# Designing a nanobody against a mormyrid galectin

The target is a galectin from the fish family Mormyridae: MNLTMTGMPLKATKQLKITAIPNLDARRFMISVGHQENATALIFDVRFNHQGDLRVIILNSLRNGSYSTEKREKHFLFQEAKEFEITITFNREEFHVKIPDDYPVSFPNCFGDDQYSFIQVFGDINIKSFNIE

The starting nanobody, numbered sequentially like the target: QVQLQESGGGLVQPGGSLRLSCAASGSFVSNYDMGWYRQPPGKQREWVATITVKDEIRYADSVKGRFAISRDNAKNTVYLQMNDLKPEDTAVYYCNAERFFRESWGQGTQVTVSS

The predicted pose of the binder on its target:
């Protein structure tokens, strides 16, 4: 699944809600929020089984083509073939991601911007809804 | 778009060594997380090794200590040095390039470890 949204900014006063179902054989999926592919303020990388990572979430940012220091979150309640909802909010200082069972994960907003217009969803999921509200 | 071509596969005895090469064209290996995967007969493709754009290296537990991944930017090539080969290392070996949210794969090279 590849979804790219441009031209509809996610503002700090709004929230992004994504409902999706991981494939039965899912290995990983990612959600990114930023300005463009090489300028991404939040990478939210959910790994079921990818490159030696098993059931871990990796958060990072990408500035001018260079990754920052990753944050690893081991609280992992995503299940293959089970529908989930993610809610992403932010301010100039932090991103806040609610993952399954409303567990909060945070990551610094190192760009410090209050809106982002380039949103991607990539990987082994089937998207059911994508809402900025 | 990067194109990948593996070579160096073949038949080898248990305990032997083999070096696989992955030649890249259309882009530079230095811009990608480069990896090796393998597909044993009748099984799903499995991850073997990765070398990141920052030169961080990771291995699957089954090959750690026996295999070594390396990248030669001048030759635009990634290698997999395989030592102390075992029958269970028999597989088609694939080179993989990952950048941002995109993957490219080679066509594979056969490695057979047999008496």
């Amino acid at each position: 699944m590849n979804l790219t949204m441009t031209g509809m900014p996610l503002k700090a006063t709004k929230q992004l809600k994504i409902t999706a179902i991981p494939n039965l054989d899912a290995r990983r999926f990612m959600i990114s929020v930023g300005h463009q592919e090489n300028a991404t303020a939040l990478i939210f990388d959910v790994r079921f089984n990818h490159q030696g990572d098993l059931r871990v979430i990796i958060l990072n940012s990408l500035r001018n083509g260079s990754y920052s220091t990753e944050k690893r979150e081991k609280h992992f309640l995503f299940q293959e073939a089970k529908e989930f909802e993610i809610t992403i909010t932010f301010n100039r200082e932090e991103f806040h991601v609610k993952i399954p069972d409303d567990y909060p994960v945070s990551f610094p907003n190192c760009f410090g911007d209050d809106q982002y217009s380039f949103i991607q969803v990539f990987g082994d999921i089937n998207i059911k809804s994508f809402n900025i509200e | 778009q990067v194109q990948l071509q593996e070579s160096g596969g073949g038949l080898v005895q248990p305990g032997g060594s083999l070096r696989l090469s992955c030649a890249a064209s259309g882009s530079f290996v230095s811009n990608y997380d480069m990896g090796w995967y393998r597909q044993p007969p009748g099984k799903q493709r499995e991850w073997v090794a990765t070398i990141t754009v920052k030169d961080e290296i990771r291995y699957a537990d089954s090959v750690k200590g026996r295999f070594a991944i390396s990248r030669d930017n001048a030759k635009n090539t990634v290698y997999l040095q395989m030592n102390d080969l075992k029958p269970e290392d028999t597989a088609v070996y694939y080179c993989n390039a990952e950048r941002f949210f995109r993957e490219s794969w080679g066509q594979g090279t056969q490695v057979t470890v047999s008496s």

All structures and binding outcomes here are computed, and none is backed by experiment.

## CDR2 and CDR3

Q: How does predicted binding shift, if at all, with R58S+F101M?

A: It shifts downward. The binder's R58 forms a salt bridge with target D53 and hydrogen-bonds to the backbone of target Q51; serine keeps neither. M101 occupies much the same patch as F101, so the loss at 58 is the likelier cause.

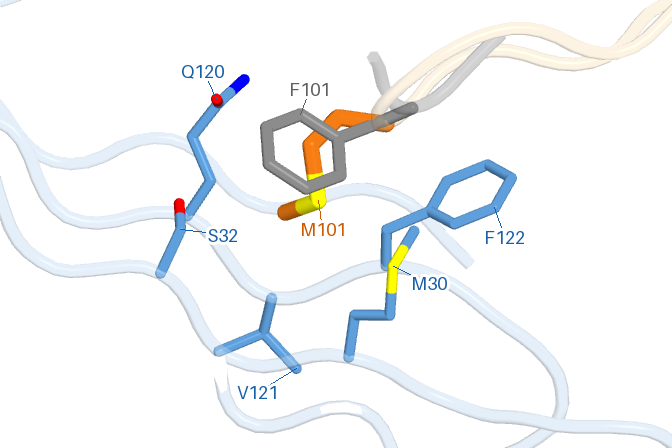
F101M by target M30, Q120 and F122, with the old side chain gray, the new one orange and target residues blue. Here and below, any dashes link polar atoms that lie close in one sampled model; the discussion ignores those that don't recur across predictions.

Q: Is T50N+K54Y predicted to strengthen or weaken binding?

A: To weaken it. N50 grazes target Q51 just as threonine does, while Y54 rests against target Y67 and hydrogen-bonds to the backbone there and at S68. These added contacts leave the drop unexplained.

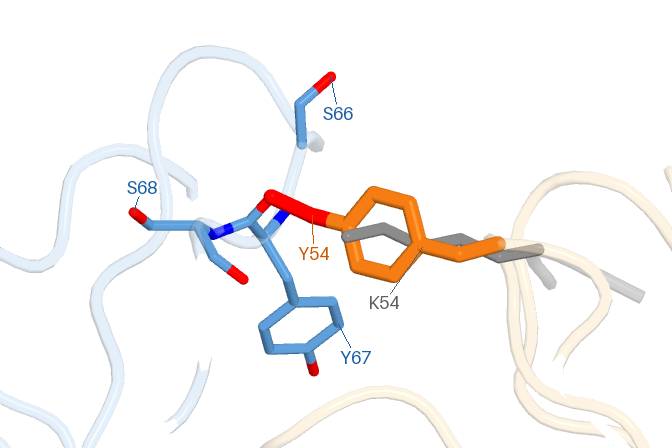
K54Y beside target S66, Y67 and S68.

Q: Can I order R58K+R99I+F100A without expecting to lose binding?

A: Yes, predicted binding improves, and this becomes the parent. K58 preserves arginine's contacts. R99 has no lasting partner, whereas I99 nestles against target L62 and Y67, a plausible hydrophobic gain. Replacing the loosely touching F100, A100 hydrogen-bonds to target Y67 through its backbone. Binder Y37 also gains a hydrogen bond to target Q51, and binder E98 a salt bridge to target R47. No swap can be credited alone.

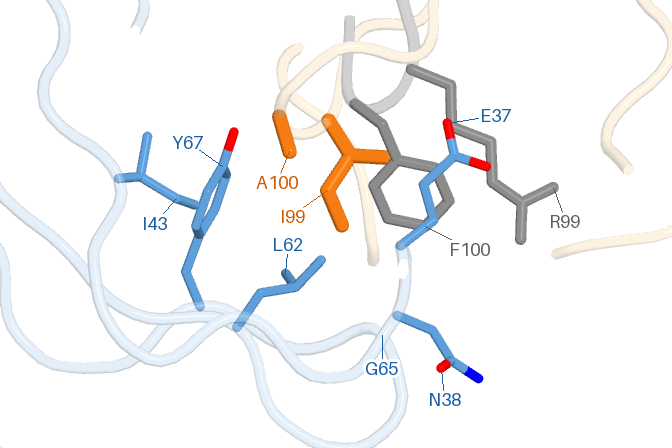
F100A and R99I near target I43, L62 and Y67.

## The surfaces around target Y67 and F122

Q: If the binder carried D33T+V53L+F101Y, would predicted binding get stronger?

A: No, it would weaken sharply. T33 skims target Q51, L53 leans more fully on target Y67, and Y101 trades contact with target S32 for a hydrogen bond to Q120. Burying a hydroxyl can be costly, but the contacts do not account for so large a fall.

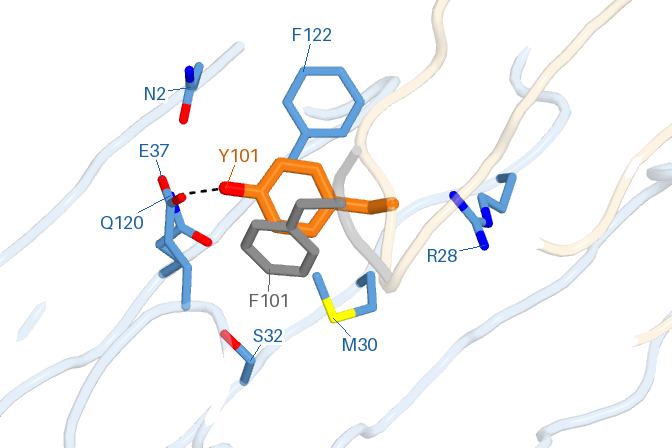
F101Y among target M30, S32, Q120 and F122.

Q: I'm curious: does K54R+I99F+F101V leave the target more firmly bound in the model?

A: No, less firmly. R54 reaches the backbone of target Y67 and S68, F99 adds target G65, and V101 gives up target S32. Binder E98 loses its bridge to target R47, perhaps because the bulkier F99 nudges the loop.

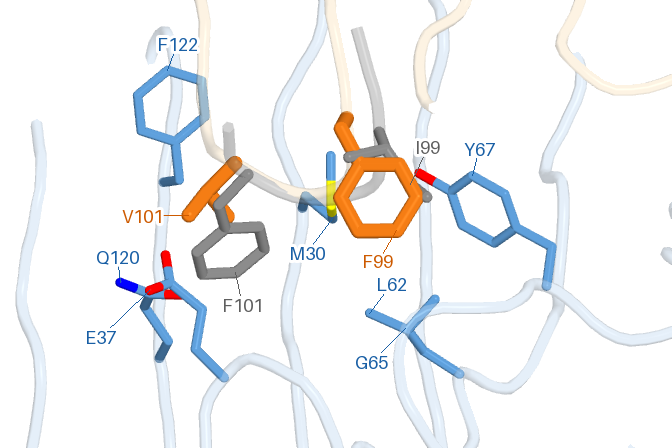
F101V and I99F with target M30, L62, Y67 and F122.

Q: Is N96Q+I99P predicted to hold the target more tightly?

A: Seemingly not; its grip loosens greatly. Position 96 stays marginal, but P99 abandons target L62 and only brushes Y67. The bridge from binder E98 to target R47 goes too. Proline probably both removes hydrophobic contact and constrains CDR3.

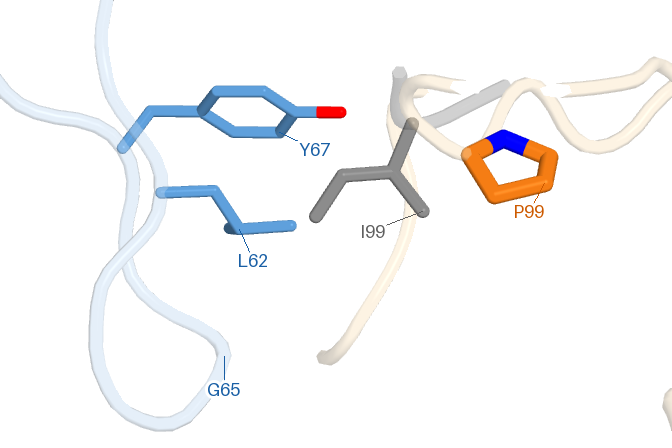
I99P beside target L62, G65 and Y67.

## The charged patch and neighboring loops

Q: Which way, if any, does K54I+K58G move predicted binding?

A: Far downward, with no reliable placement on the target. The parent's K54 has no stable contact to lose. Glycine at 58, however, removes the side chain that reaches target D53 and Q51, making it the stronger suspect.

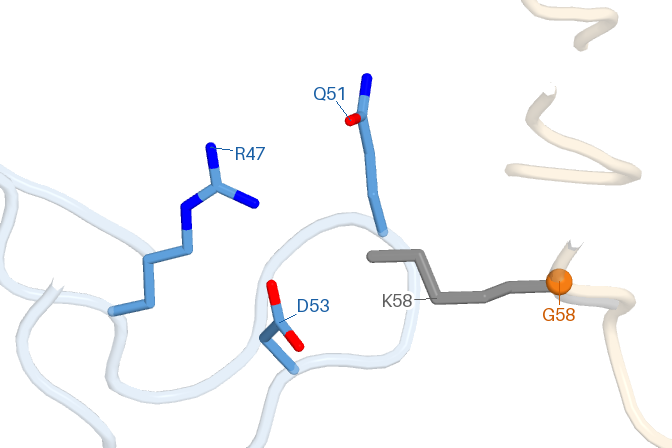
K58G with target R47, Q51 and D53.

Q: Is K58Y+E98R+I99E predicted to strengthen or weaken binding?

A: To weaken it severely, leaving the binding geometry uncertain. Y58 cannot form a salt bridge with target D53, R98 puts positive charge where glutamate pairs with target R28 and R47, and E99 brings charge to a hydrophobic contact. Any of these could contribute.

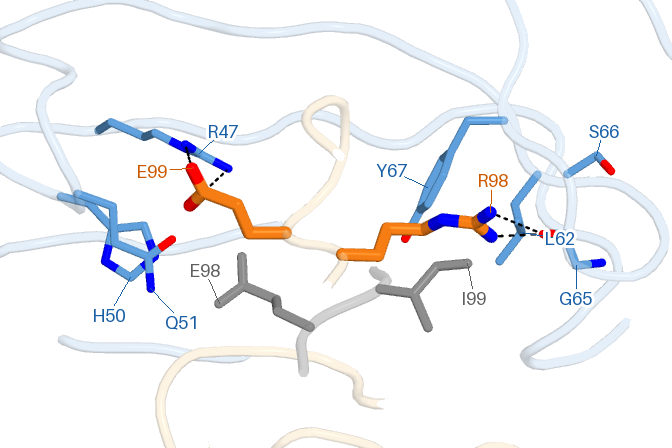
E98R and I99E near target R47, H50, L62 and Y67.

Q: Could I order K58A+A100L and expect to keep binding?

A: No, predicted binding drops steeply. L100 keeps the backbone hydrogen bond and adds contact with target I43 and L62. But A58 loses all of lysine's partners, and binder E98 parts from target R47. The extra hydrophobic contact apparently cannot compensate.

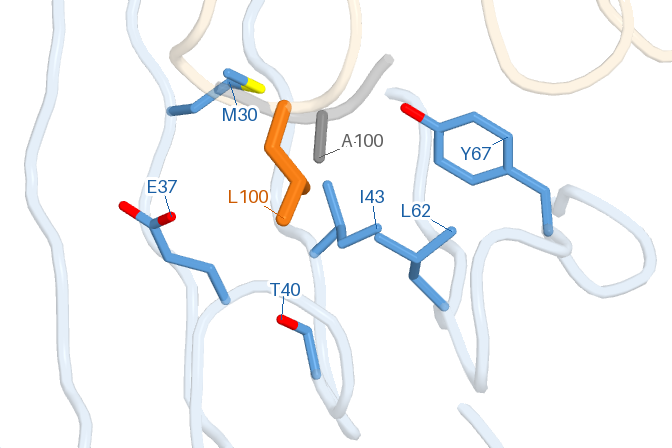
A100L near target I43, L62 and Y67.

Q: With T50P+V53L, would modelled binding get stronger?

A: No, it would be much weaker, and the complex cannot be modelled with confidence. Both original residues touch the target only lightly, at Q51 and Y67 respectively. Proline may distort the strand entering CDR2, though L53 also features in an earlier large loss.

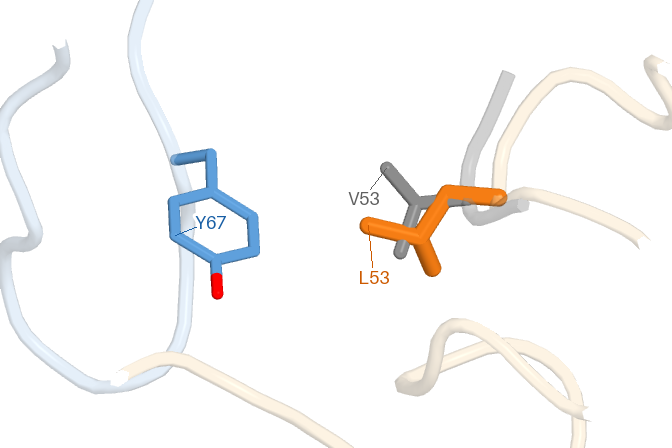
V53L beside target Y67.

Q: Does N96V+A100Y leave the target more firmly bound than the parent does, as predicted?

A: No, far less firmly. V96 loses a faint contact with target Q51. Y100 spreads across target E37, N38, L62 and G65 but lacks alanine's backbone bond to Y67. The binder shifts, separating its K58 from target D53 and its Y37 from target Q51, which suggests the ring fits poorly.

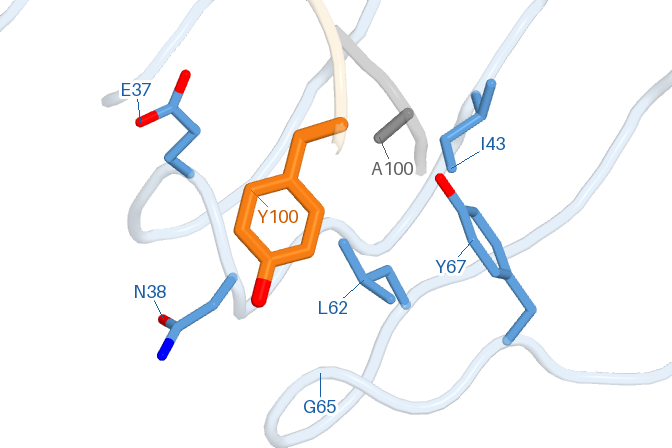
A100Y among target E37, N38, L62 and Y67.

## Around target H50 and Q51

Q: Does the model have T50L+E98S holding on more tightly?

A: Seemingly not; its grip loosens. L50 sits more snugly against target Q51, but S98 forfeits glutamate's salt bridges to target R28 and R47 and its hydrogen bonds to H50 and Q51. Those losses may contribute, though neither swap is tested alone.

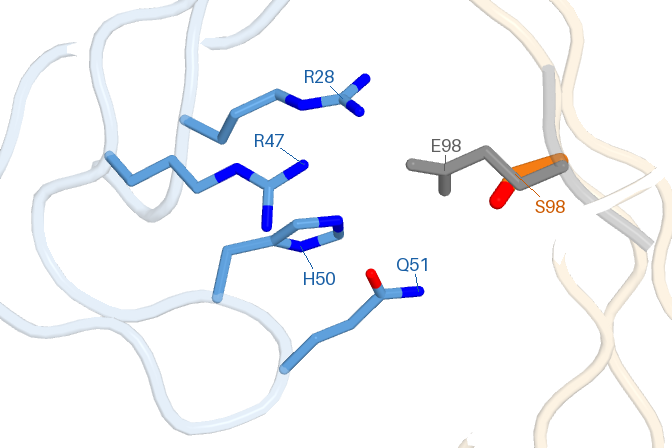
E98S with target R28, R47, H50 and Q51.

Q: How does predicted binding shift with T50V+K54R+E98G?

A: It hardly shifts, and the parent stays. G98 loses all of glutamate's contacts, and R54 finds no partner. Meanwhile V50 settles against target Q51, and binder A100 gains a backbone hydrogen bond to target R28. Binder K58 keeps its salt bridge and moves away from the like-charged target R47. These adjustments may offset the loss, so E98 appears dispensable in some settings.

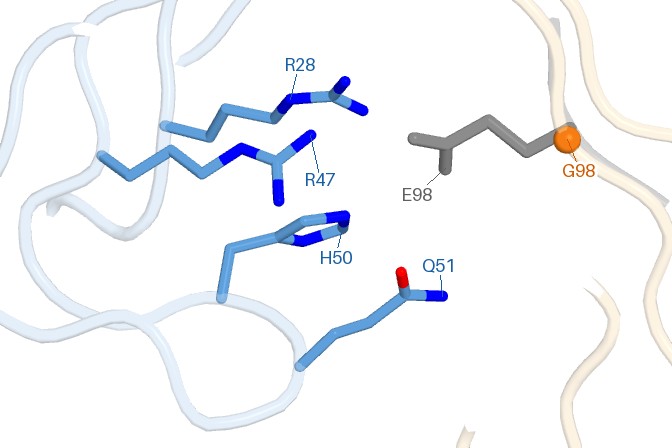
E98G with target R28, R47, H50 and Q51.

## The loop edges

Q: Is V53I+R102K predicted to strengthen or weaken binding?

A: To weaken it. I53 makes fuller contact with target Y67, but K102 fails to keep arginine's salt bridge with target E37, and binder E98 loses target R47. Arginine's longer reach and broader charged group may matter here.

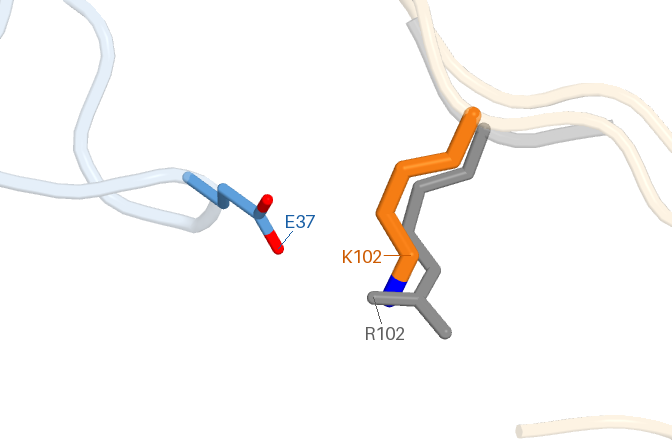
R102K beside target E37.

Q: Can I order K58G+I99T+F101W without expecting weaker binding?

A: No, predicted binding plunges, and no dependable pose emerges. G58 again removes the link to target D53, T99 offers less hydrophobic surface to target L62 and Y67, and W101 may crowd its patch. Their effects cannot be separated.

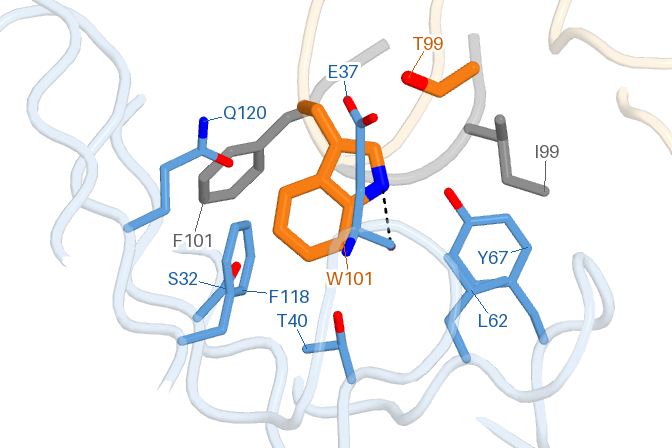
F101W and I99T near target L62, Y67 and Q120.

Q: If the binder carried V53A+F101V, would predicted binding get stronger?

A: Yes, it would, and this becomes the parent. A53 grazes target Y67 as valine does. V101 releases target M30 and S32 but keeps Q120 and F122, so the ring is evidently unnecessary. Smaller side chains may let the loops settle, though the contacts show no clear gain. The earlier loss involving F101V may therefore stem from its companion swaps.

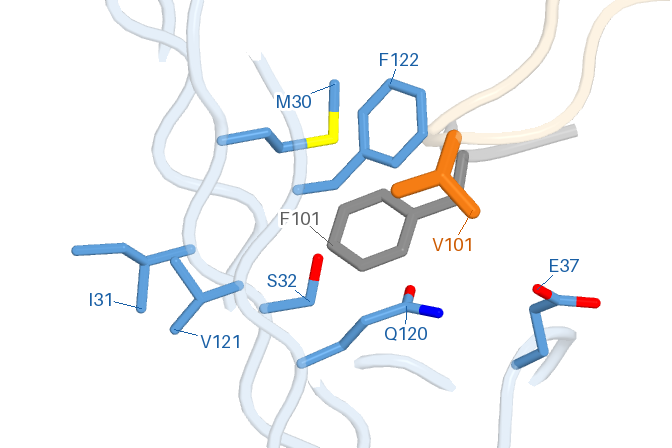
F101V near target M30, Q120 and F122.

Q: Does F28P+N31R leave the target more firmly bound in the model?

A: Yes, more firmly, and both swaps are kept. Binder N31 skims target G65, S66 and Y67, whereas R31 lies properly against G65. Binder position 28 makes no lasting contact either way, though proline might stiffen CDR1. Either swap could be responsible.

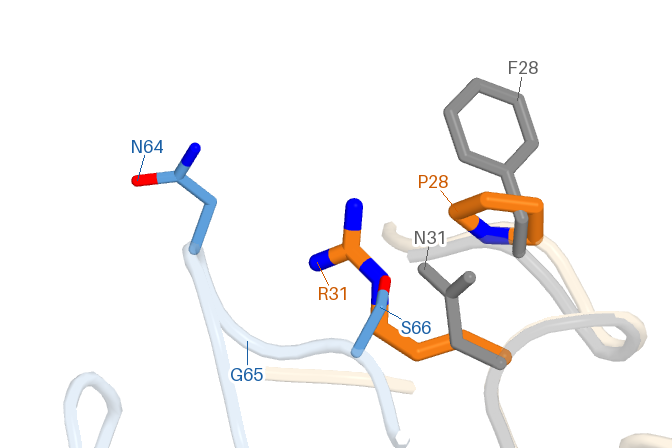
N31R and F28P near target N64, G65 and S66.

## What this galectin wants

The best design carries F28P+N31R+V53A+R58K+R99I+F100A+F101V. It is predicted to bind far better than the start, with a confidently modelled interface.

Its sequence: QVQLQESGGGLVQPGGSLRLSCAASGSPVSRYDMGWYRQPPGKQREWVATITAKDEIKYADSVKGRFAISRDNAKNTVYLQMNDLKPEDTAVYYCNAEIAVRESWGQGTQVTVSS

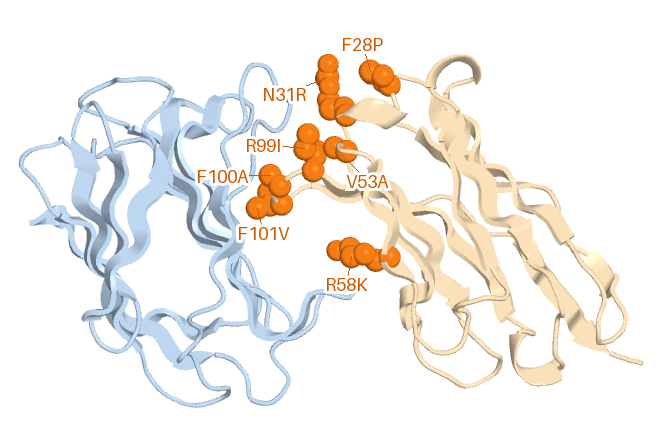
The final complex, with the target pale blue, the binder pale orange and side chains changed from the start as orange spheres.

The predictions favor a positive side chain at binder position 58, paired with target D53 despite the nearby R47 and R72. Every variant without one fares worse, although each carries other swaps. Beside it, binder framework residues Y37 and W47 hold target Q51.

In CDR3, they favor isoleucine at 99 against target L62 and Y67, a small residue at 100 whose backbone bonds to Y67, a hydrophobic residue at 101 against target Q120 and F122 (valine suffices), and arginine at 102 for target E37. Glutamate at 98 complements target R28 and R47 but is not indispensable. At the edges, the best design has alanine at 53 and arginine at 31, the latter against target G65.

The predictions argue against proline at binder positions 50 and 99, polar replacements at 99, and extra bulk at 53, 100 or 101. Added contacts often accompany weaker predicted binding, so preserving the existing salt bridges and the fit of CDR3 looks more useful than covering more surface.